Tuning a minibinder against a carrier domain-containing protein

The surface this binder covers on its target, a carrier domain-containing protein, consists of a beta strand, the loop leading into it, and parts of the neighbouring strand and helices. The binder has 71 residues, arranged as a long N-terminal loop followed by two helices. All structures and binding effects here are computed, and none is measured.

Target: MNSATDLSEPIVDQQGTTLLDLARMVSDSGAQDGIELSDLKSSAANELSRFGDDLASHLAAHAQVHVPPAYQLRSTAQGQVAVIGDHPDKEKIETYLNNDTRLLKWFKELEVLFEIQRRLELDALGESMQGQVFNLGMTSLGCIAFFTNEQ

Starting binder: NITHAVYIGSFFDFPDLKSLTKEELRKFKEDYKEKFQIAKEELKDILSPEMKEQMAEQNEEFLKEIDELLQ

Each round changes the parent, meaning the best design so far. Residues belong to the binder unless assigned to the target.

1. H4Y+F12Q. His4 hydrogen-bonds to the backbone of target Phe147 and rests against target Thr148, while Phe12 only grazes target Ser49. With these changes, the binder is predicted to hold the target less firmly. Tyr4 keeps the packing but loses the hydrogen bond, a possible cause, though Gln12 may share the blame. The parent stays.

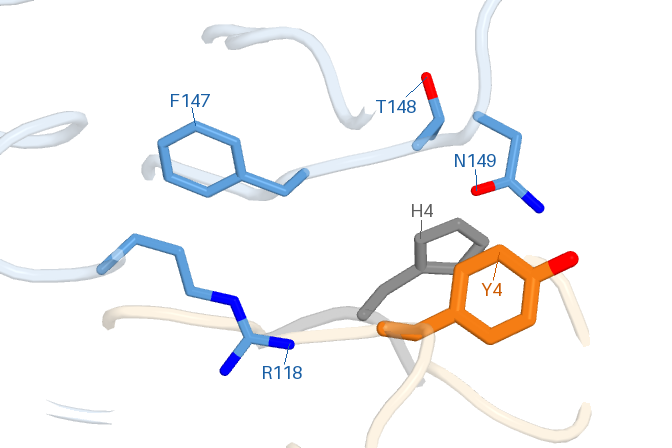
H4Y near target Phe147 and Thr148, with the old side chain gray, the new one orange and target residues blue. Only one of the repeated predictions is pictured each time, with dashes for its possible hydrogen bonds; a bond that most other predictions lack is treated as absent in the text.

2. I2L+T3E+I8F+F11E. Ile2 touches target Leu122 and Glu127, Thr3 and Ile8 make little contact, and Phe11 lies against target Leu141, Gly142 and Ile144. By the model's reckoning, this variant is a stronger binder, and it becomes the parent. Leu2 lets go, Phe8 and Val6 now cover target Ile144, and Glu11 hydrogen-bonds to target Ser49 despite the like charge of target Asp53 nearby. His4 and Tyr7 gain hydrogen bonds to target Arg118. The loop seems to settle better overall, but no single change can be credited.

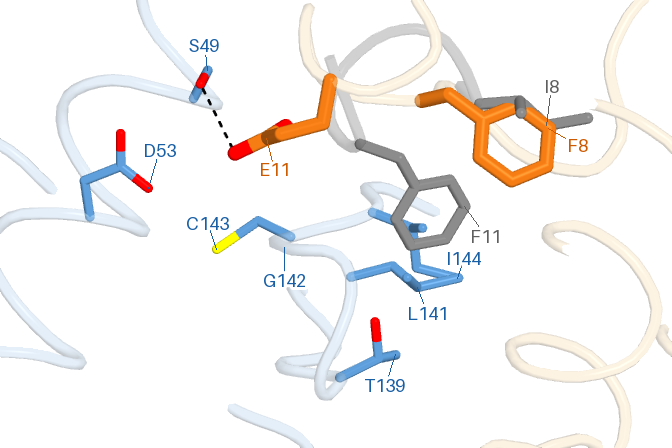
F11E and I8F with target Ser49, Asp53, Leu141 and Ile144.

3. F8R+I46F. Phe8 covers target Ile144, and Ile46, in the first helix, sits among target Ala70, Tyr71, Gln72 and Phe146. If both changes go in, the target is expected to find the binder a looser partner. Phe46 keeps the same neighbours, Arg8 makes only glancing contact, and Tyr7 loses its hydrogen bond to target Arg118. A charge may suit the greasy patch poorly, or the ring at 46 may fit less well.

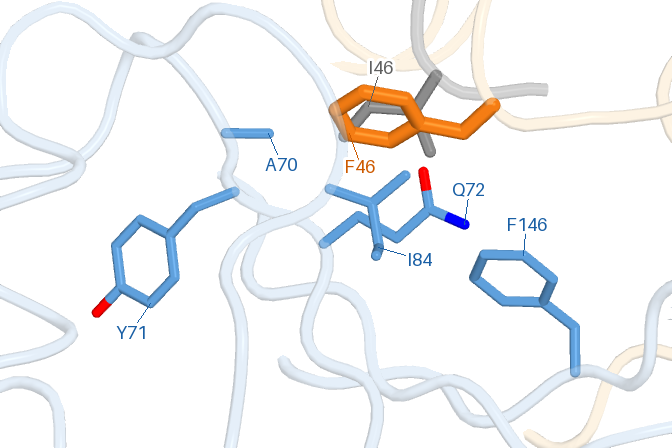
I46F among target Ala70, Tyr71, Gln72 and Phe146.

4. G9V+K35M. Gly9 pairs backbone to backbone with target Cys143, and Lys35, in the first helix, leans on target Leu141. The predicted outcome is a loss of affinity. Both contacts survive, and Val9 adds packing against target Ala45, Leu48 and Ser49. However, Val6 leaves target Ile144 and Tyr7 leaves target Arg118, suggesting that a side chain at 9 displaces the loop.

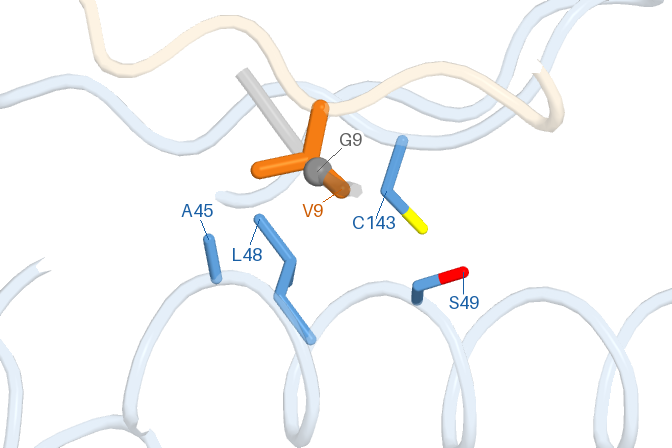
G9V beside target Ala45, Leu48, Ser49 and Cys143.

5. V6W+G9W+F12I+E42F. Val6, Gly9 and Phe12 meet target Ile144, Cys143 and Leu141, respectively. Glu42, in the first helix, hydrogen-bonds to both the backbone and side chain of target Ser140. With this set, the modelled grip is far weaker, and no reliable bound arrangement emerges. Tryptophans could crowd the loop, and a phenylalanine side chain cannot replace glutamate's hydrogen bonds.

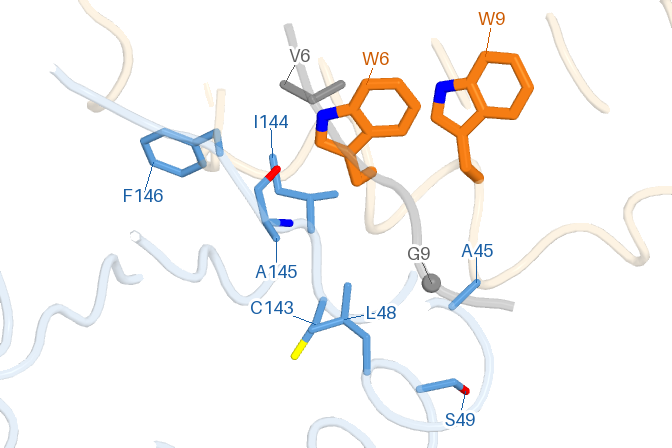
V6W and G9W laid onto the parent's pose, near target Ala45, Cys143 and Ile144.

6. L2I+F8A+E11F+A39L. Leu2 has no lasting contact, Phe8 covers target Ile144, Glu11 bonds to target Ser49, and Ala39, in the first helix, brushes target Leu141. The model rates this variant about as good a binder as the parent, which stays. Ala8 hardly reaches the surface, but Phe11 returns to target Leu141, Gly142 and Ile144, and Leu39 meets target Thr139. The new packing plausibly offsets what is lost.

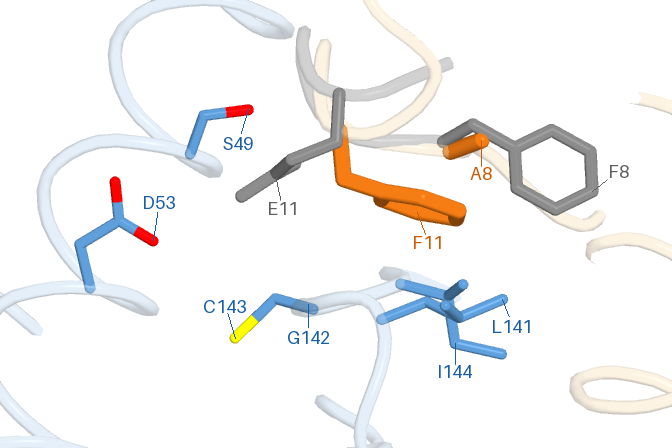
E11F and F8A with target Ser49, Leu141, Gly142 and Ile144.

7. Y7W+S10T+I38V+E42A. Tyr7 nestles against target Phe114, Gln117 and Phe147, hydrogen-bonds to target Arg118 and Glu121, and pairs with the backbone of target Ala145. Ser10 bonds to target Ala45 and Ser49, Ile38 touches target Leu141, and Glu42 holds target Ser140. Build these in, and the target is predicted to find a far looser partner. The binder cannot be placed with confidence. Losing the polar groups of Tyr7 and Glu42 is a plausible cause.

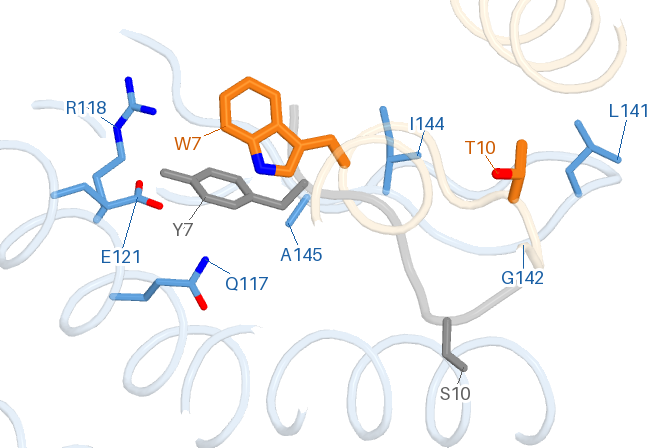
Y7W and S10T laid onto the parent's pose, with target Gln117, Arg118, Glu121 and Ala145.

8. L2K+E42T. Leu2 has no steady partner, while Glu42 lies against target Thr139 and bonds to target Ser140. The prediction is a large loss of affinity, with no dependable pose. Suspicion falls mainly on position 42, where threonine is probably too short to reproduce glutamate's bonds, although Lys2 is not tested separately.

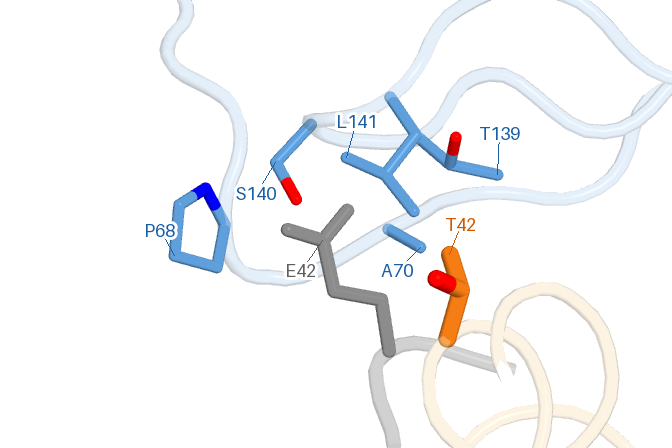
E42T near target Pro68, Thr139 and Ser140.

9. I46S+M51W. Ile46 fills the patch at target Ala70, Tyr71, Gln72 and Phe146, and Met51, in the second helix, touches that same phenylalanine. With this pair, the binder holds on less firmly in the model. Ser46 only skims target Ile84 and Gly85, Trp51 meets target Arg74 and Thr148, and Leu43 shifts from target Ile144 to target Ala70 and Tyr71. The helices appear to slide when their hydrophobic face is reshaped.

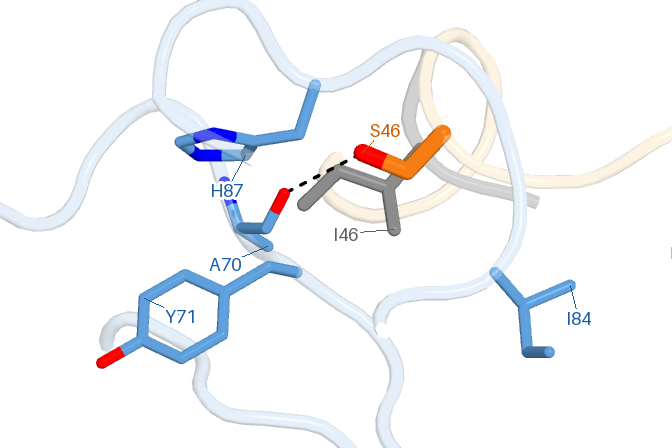
I46S with target Ala70, Tyr71, Ile84 and His87, the parent laid onto the new pose.

10. K35Q+L47K. Lys35 rests on target Leu141, and Leu47, between the helices, on target Phe146. By the model's reckoning, this is a far weaker binder, and its placement is uncertain. The likeliest reason is the cost of burying lysine's charge where leucine meets a nonpolar ring, though Gln35 may contribute.

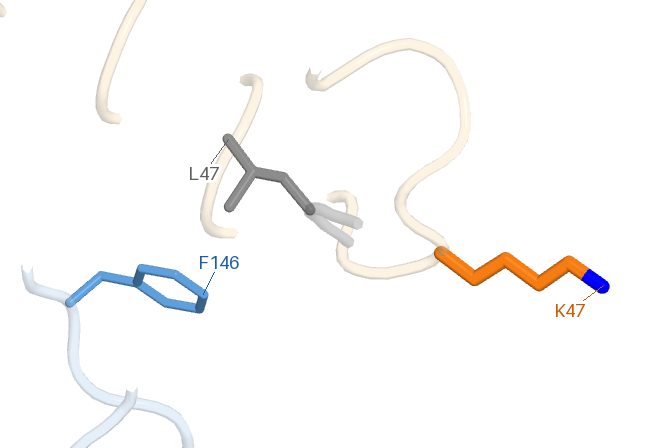
L47K laid onto the parent's pose beside target Phe146.

11. F12M+A39V. Phe12 lies against target Leu141, which Ala39 scarcely reaches. If these changes are made, the target is expected to find the binder a tighter partner, so both carry forward. Met12 has no steady contact, while Val39 packs against target Leu141 and Ile144. Valine probably fills a small hydrophobic gap, but its effect is not isolated from that of Met12.

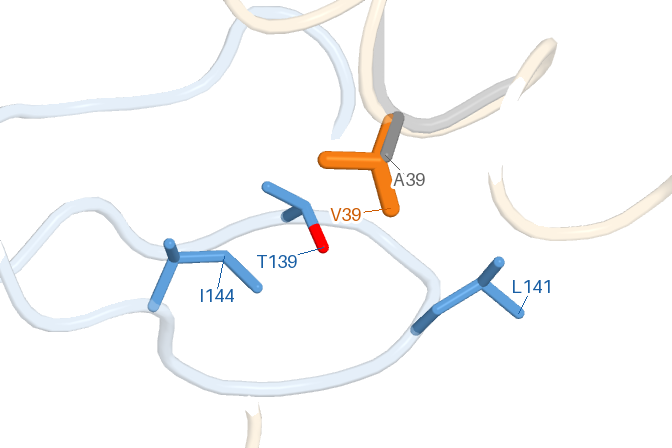
A39V with target Thr139, Leu141 and Ile144.

12. N1H+L2Y. At the binder's tip, Asn1 grazes target Leu125 and Leu2 makes no lasting contact. The predicted outcome is essentially no change in affinity, and the parent stays. Both new residues merely brush target Leu125, so the tip probably contributes little.

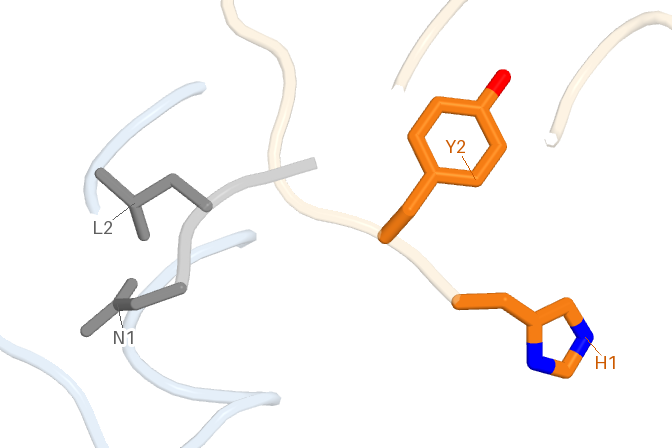
N1H and L2Y, the parent laid onto the new pose, with no target residue close enough to draw.

13. S10K+V39L. Ser10 pairs with the backbone of target Ala45, touches target Asn46 and bonds to target Ser49, while Val39 covers target Leu141 and Ile144. With these changes, the computed hold is weaker. Lys10 gains a bond to target Ser42 but gives up the backbone pairing and the side-chain bond to target Ser49. Leu39 trades target Ile144 for target Thr139. Either larger side chain may disturb a close fit.

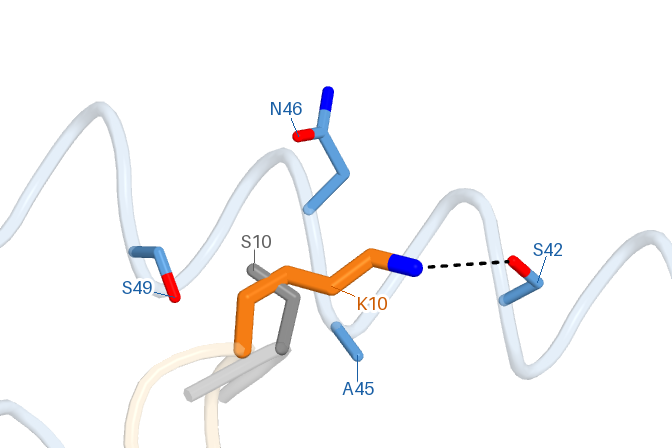
S10K with target Ser42, Ala45, Asn46 and Ser49.

14. V6I+S10K. Val6 rests on target Ile144, and Ser10 bonds to target Ala45 and Ser49. The model judges this variant a weaker binder than the parent. Ile6 makes only light contact, and Lys10 again drops the backbone pairing and serine's side-chain bond. The repeat points toward lysine being a poor fit, although it never appears alone.

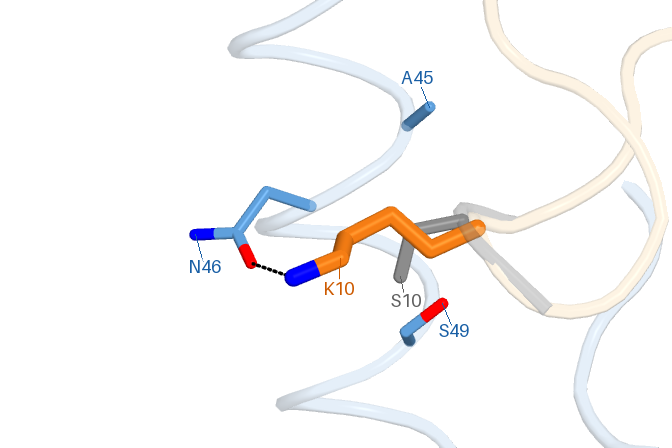
S10K beside target Ala45, Asn46 and Ser49.

15. V6W+Y7V+E11Q+L43M. Val6 and Leu43 touch target Ile144, Glu11 bonds to target Ser49, and Tyr7 spans from target Ala145 to target Arg118 and Glu121. Engineer these in, and the target should, by prediction, find a far looser partner. Val7 keeps the backbone pairing, but its packing shrinks to target Ala45 and Phe114, and tyrosine's other hydrogen bonds vanish. Gln11 moves to target Leu141. Since Trp6 and Met43 still reach target Ile144, the missing tyrosine is the leading suspect.

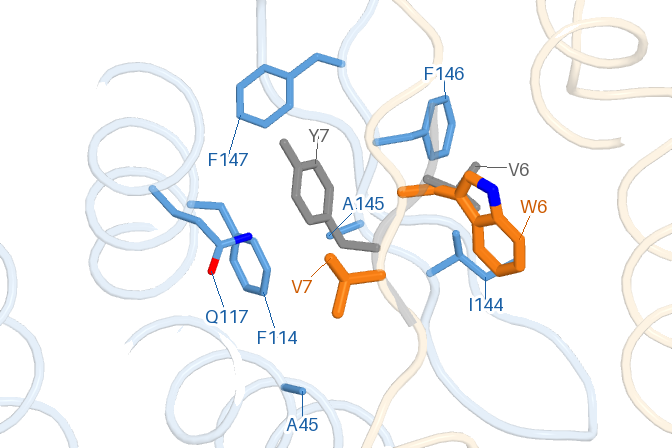
Y7V and V6W with target Ala45, Phe114, Ile144 and Ala145.

16. M51H+L70I. In the second helix, Met51 touches target Phe146 and Leu70 has no steady target contact. The computed result is a loss of affinity. His51 leaves the ring and bonds to the backbone of target Asn149 and Gln151, while Ser10 loses target Ser49 and Val39 loses target Leu141. The new polar bonds apparently fail to repay those losses.

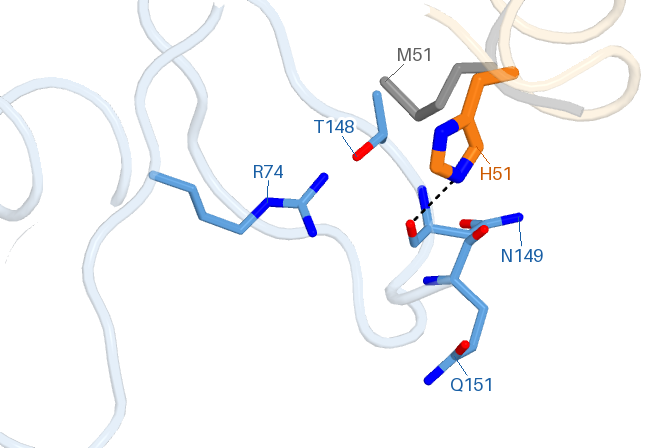
M51H with target Thr148, Asn149 and Gln151, the parent laid onto the new pose.

17. A5L+Y7I+E11H+E42Y. Ala5 skims the target strand, Tyr7 bonds to target Arg118 and Glu121, Glu11 to target Ser49, and Glu42 to target Ser140. With this set, the binder is predicted to hold far less firmly, and no trustworthy pose remains. Replacing Tyr7 and Glu42 together probably removes anchors from both the loop and the first helix.

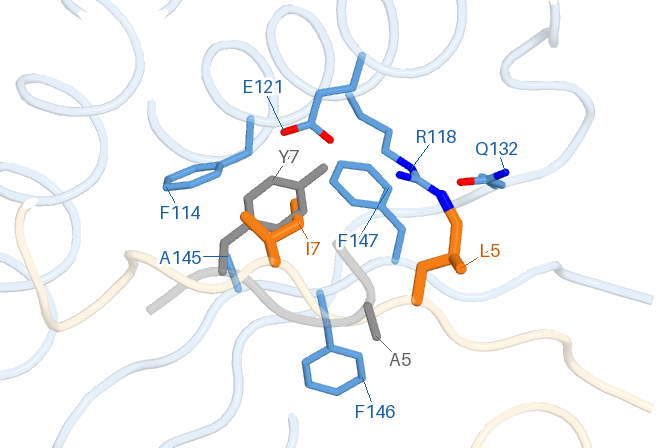
Y7I and A5L with target Phe114, Arg118, Glu121 and Phe147.

The best design comes from round 11 and carries I2L+T3E+I8F+F11E+F12M+A39V. It is predicted to bind far better than the starting binder, with a confidently modelled interface.

Final binder: NLEHAVYFGSEMDFPDLKSLTKEELRKFKEDYKEKFQIVKEELKDILSPEMKEQMAEQNEEFLKEIDELLQ

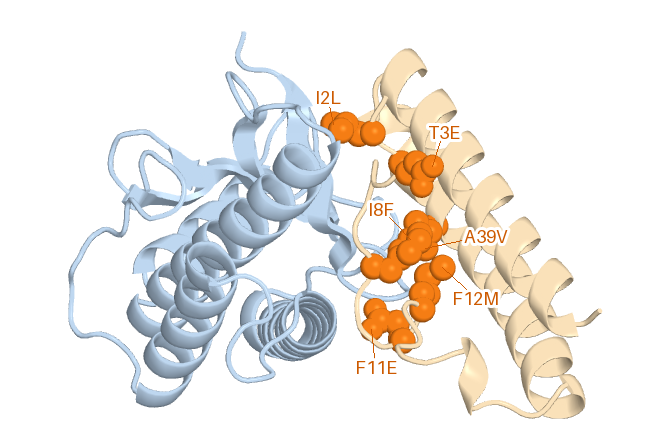
The final complex, with the target pale blue, the binder pale orange and side chains that differ from the start as orange spheres.

The predictions favor a binder anchored by tyrosine at 7, packed between the target's strand and helix and bonded to target Arg118 and Glu121, and by glutamate at 42, bonded to target Ser140. Every variant replacing either fares far worse, though always with other changes present. In the loop, they also favor glycine at 9 and a small hydrogen-bonding serine at 10, while positions 1 and 2 look tolerant.

Around those anchors, the modelled target prefers well-fitted nonpolar cover. Val6, Phe8, Ile38, Val39 and Leu43 supply it over target Leu141 and Ile144, and Ile46, Leu47 and Met51 supply it around target Phe146. Phe8 with Glu11 is one workable arrangement, but a variant with the ring at 11 does about as well. The predictions argue against bulk at 9 or 10, positive charge at 8 or 47, and polar or oversized replacements at 46 and 51, even when they make new contacts.